Nanobody recognition of a Chloroflexota peroxidase

The target is a peroxidase from Chloroflexota, possibly a single domain: MTKRQRALATVAEKLSSTPTRMVEGDWQPLRDLGFDDQACLEVAHIVGLFNYLTRLADGLGLQLDPETLEAAETGIALKRAES

The starting nanobody, numbered sequentially along its chain: QVQLVESGGGLVQAGGSLRLSCAASGNIYIMHRVGWYRQTPGSQRELVATIYSIGSSSAGNTNYVDSVKGRFTISGDNAKNTVYLQMSSLKPEDTAVYYCNLLDLDLESLGIYNYWGQGTQVTVSS

Predicted structure:
């Protein structure tokens, strides 16, 4: 894994497992690599979307088809662009 | 692109065991979820078991539906890009086509990718 990949994985793991324990310092390794606020928010959003999809799939016994996954990703992008 | 290939299905007597494999060809990312599903004719695919991986560890991140809990075990071998479903104490109602599903997160491209295998038939005779 590259330094960038390790930094992303570390943030994604903590945000997924113990989100209430996130602090500003957890984002600093990404900021040191040149991630601005918007880039960090995009990482947080895609990790959140992934966890949302896996919770629905696992919790309700659902299979997510390609159209559903694409709509979920588009919805995240649309919220950012319009809000 | 990732291709998933299931194997290990077959005909087995009730009470027997089978081990299914889901081998991924290609690069998968460090954050991903694999689910085993099964389907009988005329029904939708139903979830059987899941394993969720992040970083180098997938320990403690497994889930099962009640009907297979205690009989089936999902596990992964990251070195081989393979996920297994060990099925024990098989019953005729476990007869189905079993599919593996990969939900793969690329944190660099911010993409979530969904893949399915072709399925493998499991038939449990009384």
């Amino acid at each position: 894994m590259t330094k960038r990949q390790r930094a992303l994985a570390t943030v994604a793991e903590k945000l997924s497992s113990t989100p209430t324990r996130m602090v500003e310092g957890d984002w600093q390794p990404l900021r040191d690599l040149g991630f601005d606020d918007q880039a960090c928010l995009e990482v947080a959003h895609i990790v959140g979307l992934f966890n949302y999809l896996t919770r629905l799939a696992d919790g309700l016994g659902l299979q997510l088809d390609p159209e559903t996954l694409e709509a979920a990703e588009t919805g995240i992008a649309l919220k950012r662009a319009e809000s | 692109q990732v291709q998933l290939v299931e194997s290990g299905g077959g005909l087995v007597q009730a009470g027997g065991s089978l081990r299914l494999s889901c081998a991924a060809s290609g690069n998968i990312y460090i954050m991903h979820r694999v689910g085993w599903y099964r389907q009988t004719p005329g029904s939708q695919r139903e979830l059987v078991a899941t394993i969720y991986s992040i970083g180098s560890s997938s320990a403690g991140n497994t889930n099962y539906v009640d009907s297979v809990k205690g009989r089936f075990t999902i596990s992964g071998d990251n070195a081989k890009n393979t996920v297994y479903l060990q099925m024990s104490s098989l019953k005729p109602e476990d007869t189905a086509v079993y599919y593996c599903n990969l939900l793969d997160l690329d944190l660099e491209s911010l993409g979530i990718y969904n893949y399915w295998g072709q399925g493998t038939q499991v038939t449990v005779s009384s």

All structures and binding outcomes here are computed predictions, not measurements.

Our model suggests that Y52M+L103G greatly hinders recognition of the target. In the starting design, the first baseline, Tyr52 (CDR2) and Leu103 (CDR3) both rest against target Phe50, and Tyr52 hydrogen-bonds to target Asn51. The variant cannot be placed reliably, so lost packing around that ring is only a possible cause.

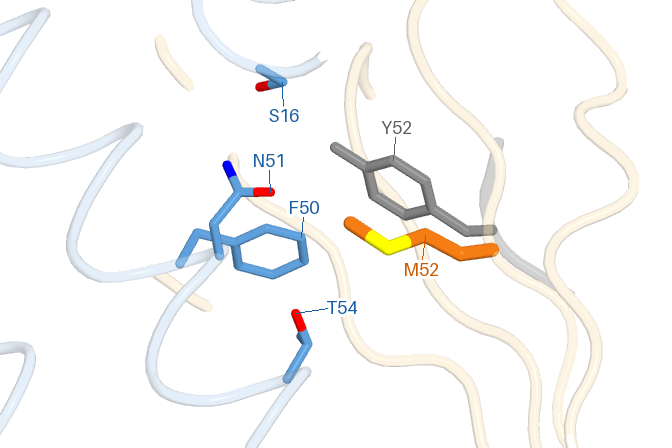
Y52M near target Phe50 and Asn51, with the old side chain gray, the new one orange and target residues blue. In every panel, a dashed line is a polar contact in that particular model; only those that persist from model to model count as bonds in the text.

The predicted effect of Y52M+G111R on affinity is beneficial, and this becomes the baseline. Met52 keeps target Phe50 but gives up the hydrogen bond, while Arg111 in CDR3 only grazes target Ile46. These contacts do not explain the gain. Since Met52 is tolerated here, suspicion for the previous loss falls on Gly103.

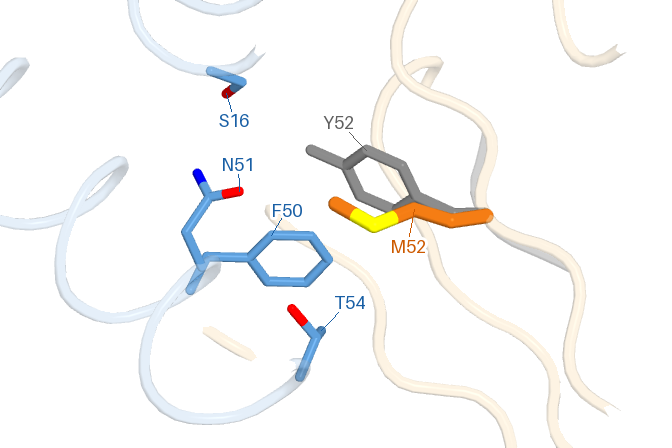
Y52M with target Ser16, Phe50, Asn51 and Thr54.

With L107Y+N114G, both in CDR3, the computed outcome for binding is a steep decline. Tyr107 keeps leucine's contacts with target Leu8 and Ala12 and adds Ala9, while Gly114 forfeits asparagine's hydrogen bond to the backbone of target Leu64. The ring may fit poorly, or glycine may loosen the loop.

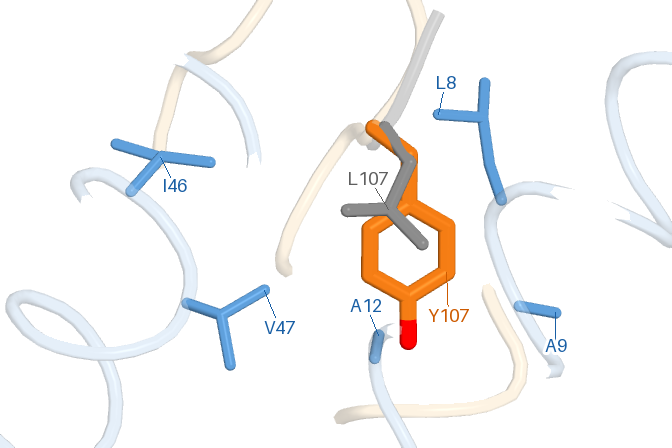
L107Y with target Leu8, Ala9 and Ala12.

The R33Q+S56N variant, modelled with the target, is seemingly a weaker binder. In CDR1, Gln33 still lies against target Thr54, but a neutral hydrogen bond replaces arginine's salt bridge to target Asp58. In CDR2, Asn56 loses serine's faint touch on target Glu13. The missing charge pair is the likelier cost.

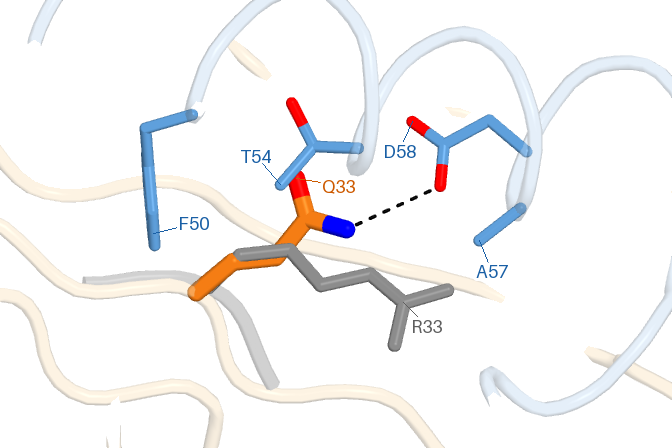
R33Q with target Thr54 and Asp58.

Our model suggests that I54F+L110T hinders recognition. Phe54 in CDR2 settles against target Glu13 and Ser16, where isoleucine made little contact. In CDR3, however, Leu110 covered target Glu42, Val43 and Ile46, and the smaller, more polar threonine keeps only Ile46. Binder Ile112 also loses packing, so weakened nonpolar contact may outweigh the ring's contribution.

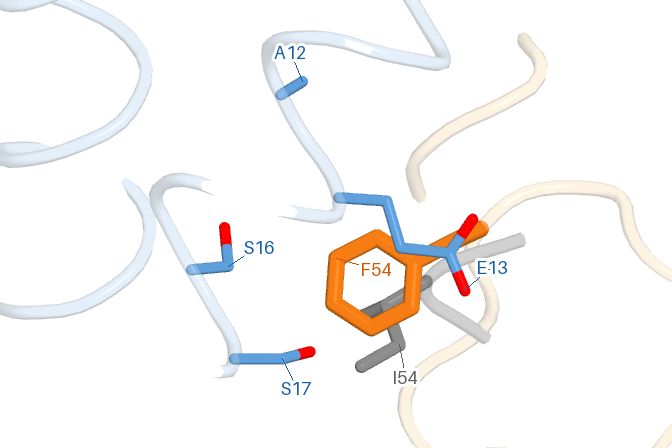
I54F with target Glu13, Ser16 and Ser17.

The expected effect of L107Q+E108K+N114H on affinity is severely detrimental. No dependable pose emerges. In the baseline, Glu108 of CDR3 forms a salt bridge with target Arg4 and a hydrogen bond with target Gln5. Lysine could repel that arginine, and Gln107 brings an amide to a nonpolar patch, but neither effect can be separated from that of His114.

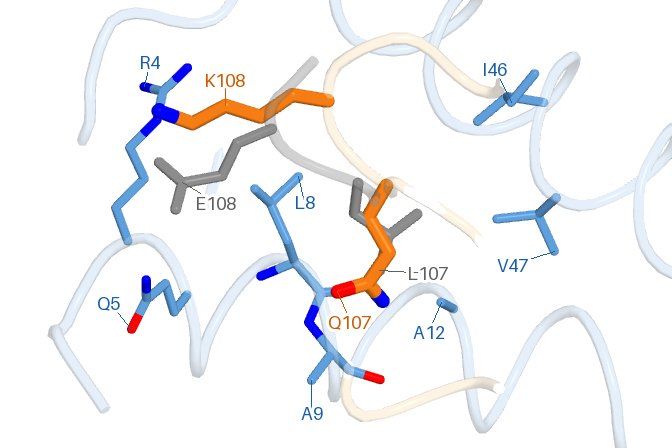
L107Q+E108K laid onto the earlier design's pose, near target Arg4, Gln5 and Leu8.

After the CDR3 edits D104N+N114I, the predicted outcome is an improvement, and both are carried forward. Asn104 loses aspartate's marginal contact with target Phe50. Ile114 trades a hydrogen bond for packing against target Leu64 and Asp65, while binder Asn101 takes over the bond to the Leu64 backbone. Binder Leu103 gains packing on target Phe50 and Leu53. Adding nonpolar contact while keeping the backbone satisfied plausibly helps.

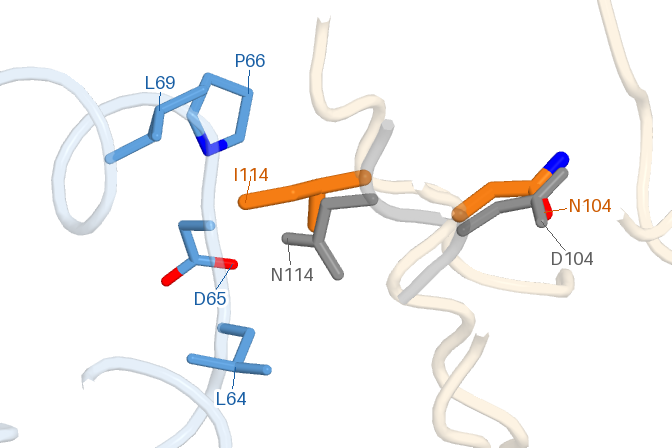
N114I+D104N with target Leu64, Asp65 and Leu69.

The M52Y+I114N variant, restoring two original residues, is modelled as a weaker binder. Tyr52 regains its hydrogen bond to target Asn51 but lacks methionine's contact with target Thr54. Asn114 reclaims the target Leu64 backbone from binder Asn101. As Asn104 and Arg111 remain, at least one of Met52 and Ile114 appears to contribute in its own right.

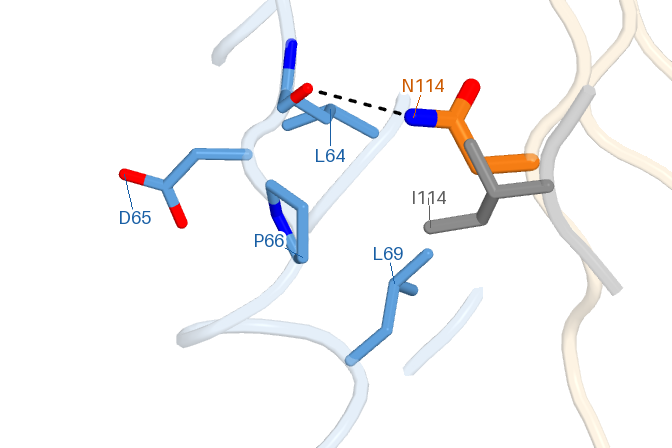
I114N with target Leu64, Asp65 and Leu69.

Our model suggests that R33N+S56G impairs recognition. Asn33 still meets target Thr54 but no longer engages Asp58, and binder Thr50 also loses its packing on that aspartate. Gly56 gives up only a glancing contact. The result again hints that the target's carboxylate prefers a long, positive partner.

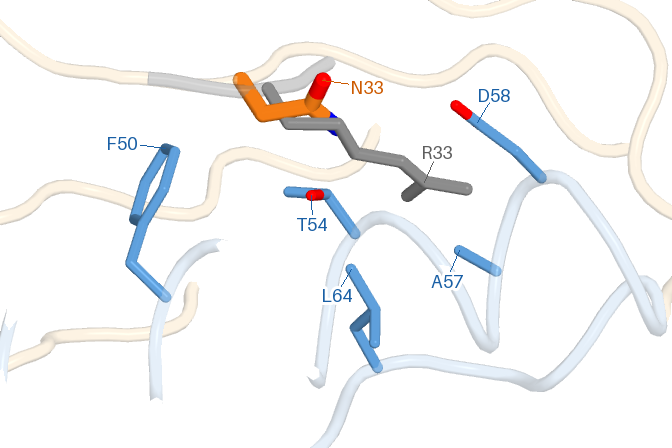
R33N with target Thr54 and Asp58.

The computed effect of N101R+L107F on affinity is detrimental. Arg101 in CDR3 loses the hydrogen bond to the target Leu64 backbone. Phe107 keeps target Leu8 but exchanges Ala12 for Ile46 and Val47. The whole pose shifts, parting framework Tyr37 from target Leu62, which suggests that one or both larger side chains are hard to accommodate.

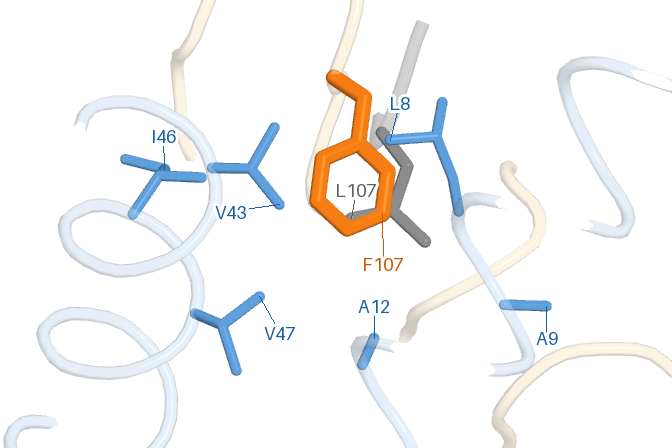
L107F with target Leu8, Ala12, Ile46 and Val47.

With S56H+L110N, the expected outcome for binding is a decline. His56 finds no lasting partner, and Asn110 only brushes target Glu42, Val43 and Ile46, against which leucine packed. As with threonine, a polar side chain seems ill suited to this largely nonpolar stretch of helix.

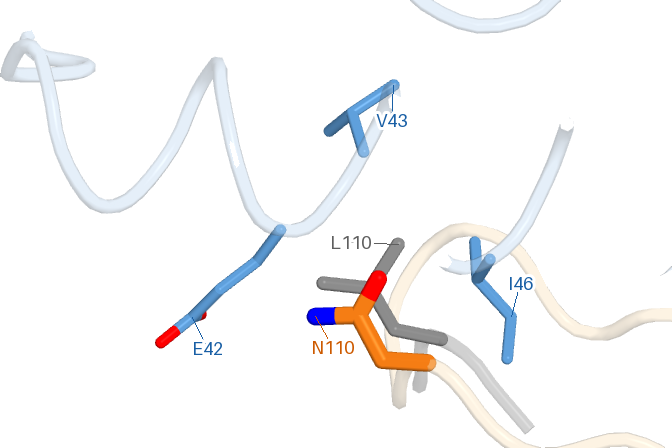
L110N with target Glu42, Val43 and Ile46.

The T50R+N101V variant is, by prediction, a much weaker binder, and its position on the target is uncertain. In the baseline, Thr50 of CDR2 both touches and hydrogen-bonds to target Asp58. Arginine offers a complementary charge but may crowd a site already served by binder Arg33. Valine, meanwhile, cannot reproduce Asn101's side-chain hydrogen bond.

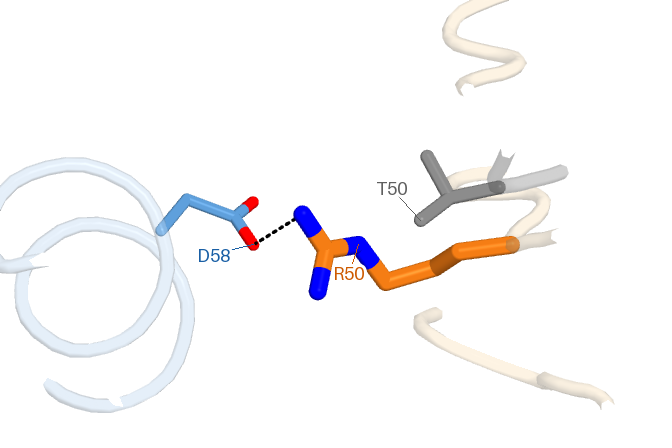
T50R with target Asp58.

Our model suggests that I54L+S56F+L103F enhances recognition, giving a new baseline. Leu54 keeps target Ser16 and exchanges Ser17 for Phe50. Where serine hardly made contact, Phe56 lies against target Met1, Arg6 and Ala9, with a backbone hydrogen bond to Glu13. Phe103 retains target Leu53 and Leu64 and trades Phe50 for Thr54. The broader packing probably helps, though no single edit can be credited.

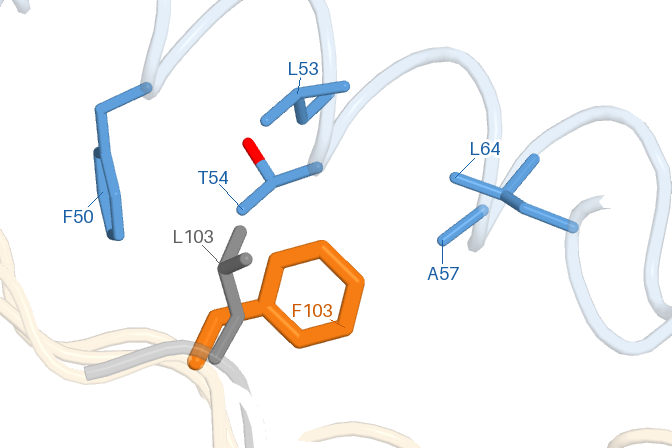
L103F with target Phe50, Leu53, Thr54 and Leu64.

The predicted effect of L54P+L105M on affinity is strongly detrimental. Pro54 loses leucine's hold on target Ser16 and Phe50, and binder Met52 leaves target Thr54. Met105 in CDR3 preserves the contacts with target Ile46 and Phe50 and adds Val47. Proline, which restricts the backbone and may distort CDR2, is the likelier culprit.

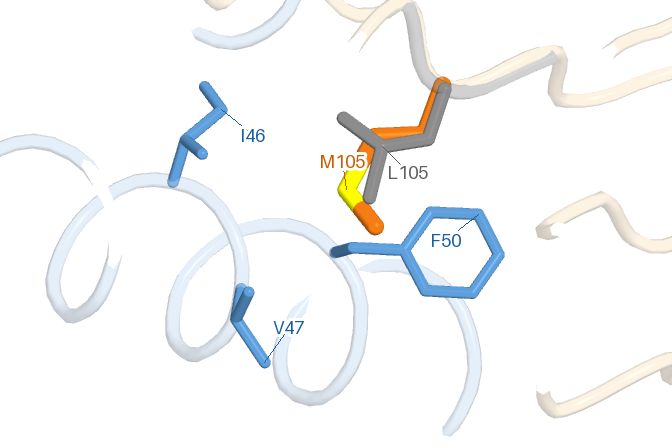
L105M with target Ile46, Val47 and Phe50.

For R33H+E108F, the modelled outcome is a decline in binding. His33 lies against target Phe50 and Thr54 and hydrogen-bonds to Asp58, but the salt bridge is gone. Phe108 merely grazes target Arg4, giving up glutamate's salt bridge there and its hydrogen bond to target Gln5. Rings appear to be poor substitutes for these charge pairs.

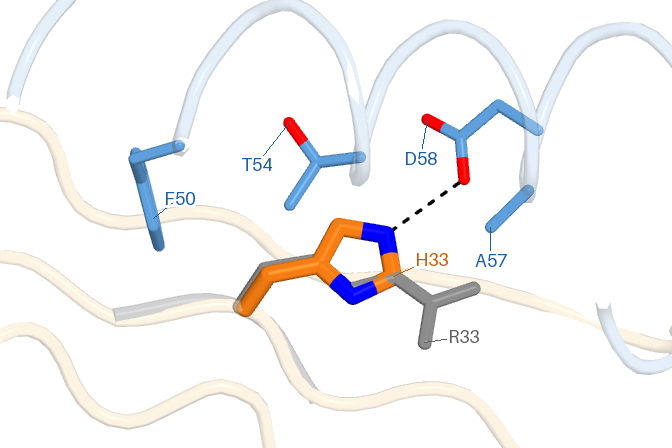
R33H with target Phe50, Thr54 and Asp58.

The L105I+L107V+R111K variant appears in the model to be a far weaker binder. Ile105 and Lys111 keep their predecessors' contacts, while the shorter Val107 holds target Leu8 but loses Ala12. Such small differences do not account for so large a loss, although branching next to the backbone at 105 and 107 might strain CDR3.

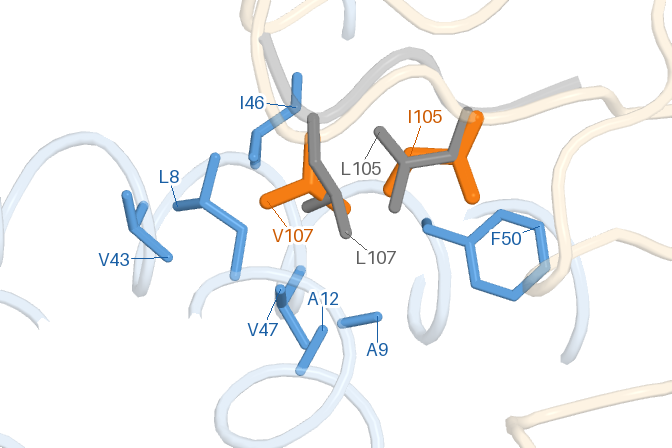
L107V+L105I with target Leu8, Ala12, Ile46 and Phe50.

Our model suggests that F56K+F103L+I112Y greatly hinders recognition. Lys56 only skims the surface that phenylalanine covered, and Leu103 exchanges target Leu53 and Thr54 for Phe50. In CDR3, Tyr112 keeps target Leu49 but abandons Ile46 and Phe50 for Leu53, Leu69 and a hydrogen bond to Glu73. The new contacts apparently fail to repay the lost packing.

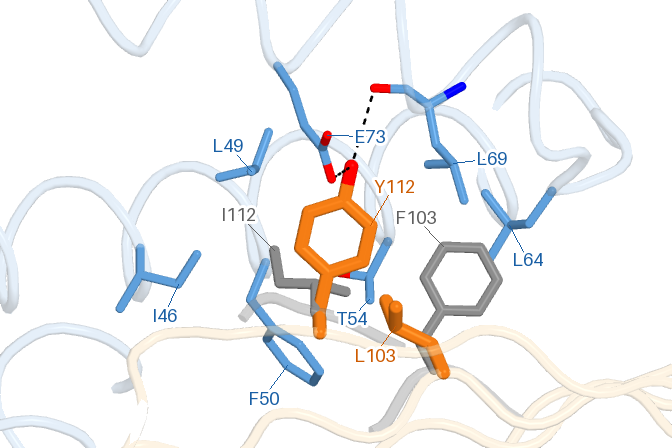
I112Y+F103L with target Ile46, Leu49, Phe50, Leu64 and Glu73.

The best design overall carries Y52M+I54L+S56F+L103F+D104N+G111R+N114I and is predicted to bind far better than the start, with a confidently modelled interface: QVQLVESGGGLVQAGGSLRLSCAASGNIYIMHRVGWYRQTPGSQRELVATIMSLGFSSAGNTNYVDSVKGRFTISGDNAKNTVYLQMSSLKPEDTAVYYCNLFNLDLESLRIYIYWGQGTQVTVSS

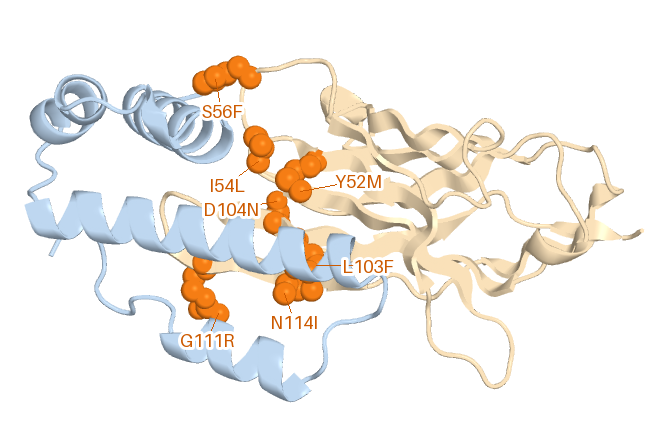
The final complex, target pale blue and binder pale orange, with side chains that differ from the start as orange spheres.

Because the edits came in groups, preferences at single positions remain inferences. The predictions favor nonpolar cover of the target helix bearing Ile46, Phe50 and Leu53, supplied by binder Met31, Met52, Leu54, Phe103, Leu105, Leu110 and Ile112. On the target's N-terminal helix, they favor leucine at binder position 107 and phenylalanine at 56. Isoleucine at 114 accompanies a predicted gain, though it makes no firm contact in the final model.

The predictions also favor keeping the salt bridges from binder Arg33 to target Asp58 and from binder Glu108 to target Arg4, along with binder Thr50 and Asn101. Framework Tyr37, Gln44, Leu47 and Trp116 complete the interface along the target loop from Gly61 to Gln63. Changes to avoid, on this computed evidence, include removing either charge, polar residues at binder position 110, larger, shorter or polar replacements for Leu107, glycine at 103, proline at 54, arginine at 50 and tyrosine at 112.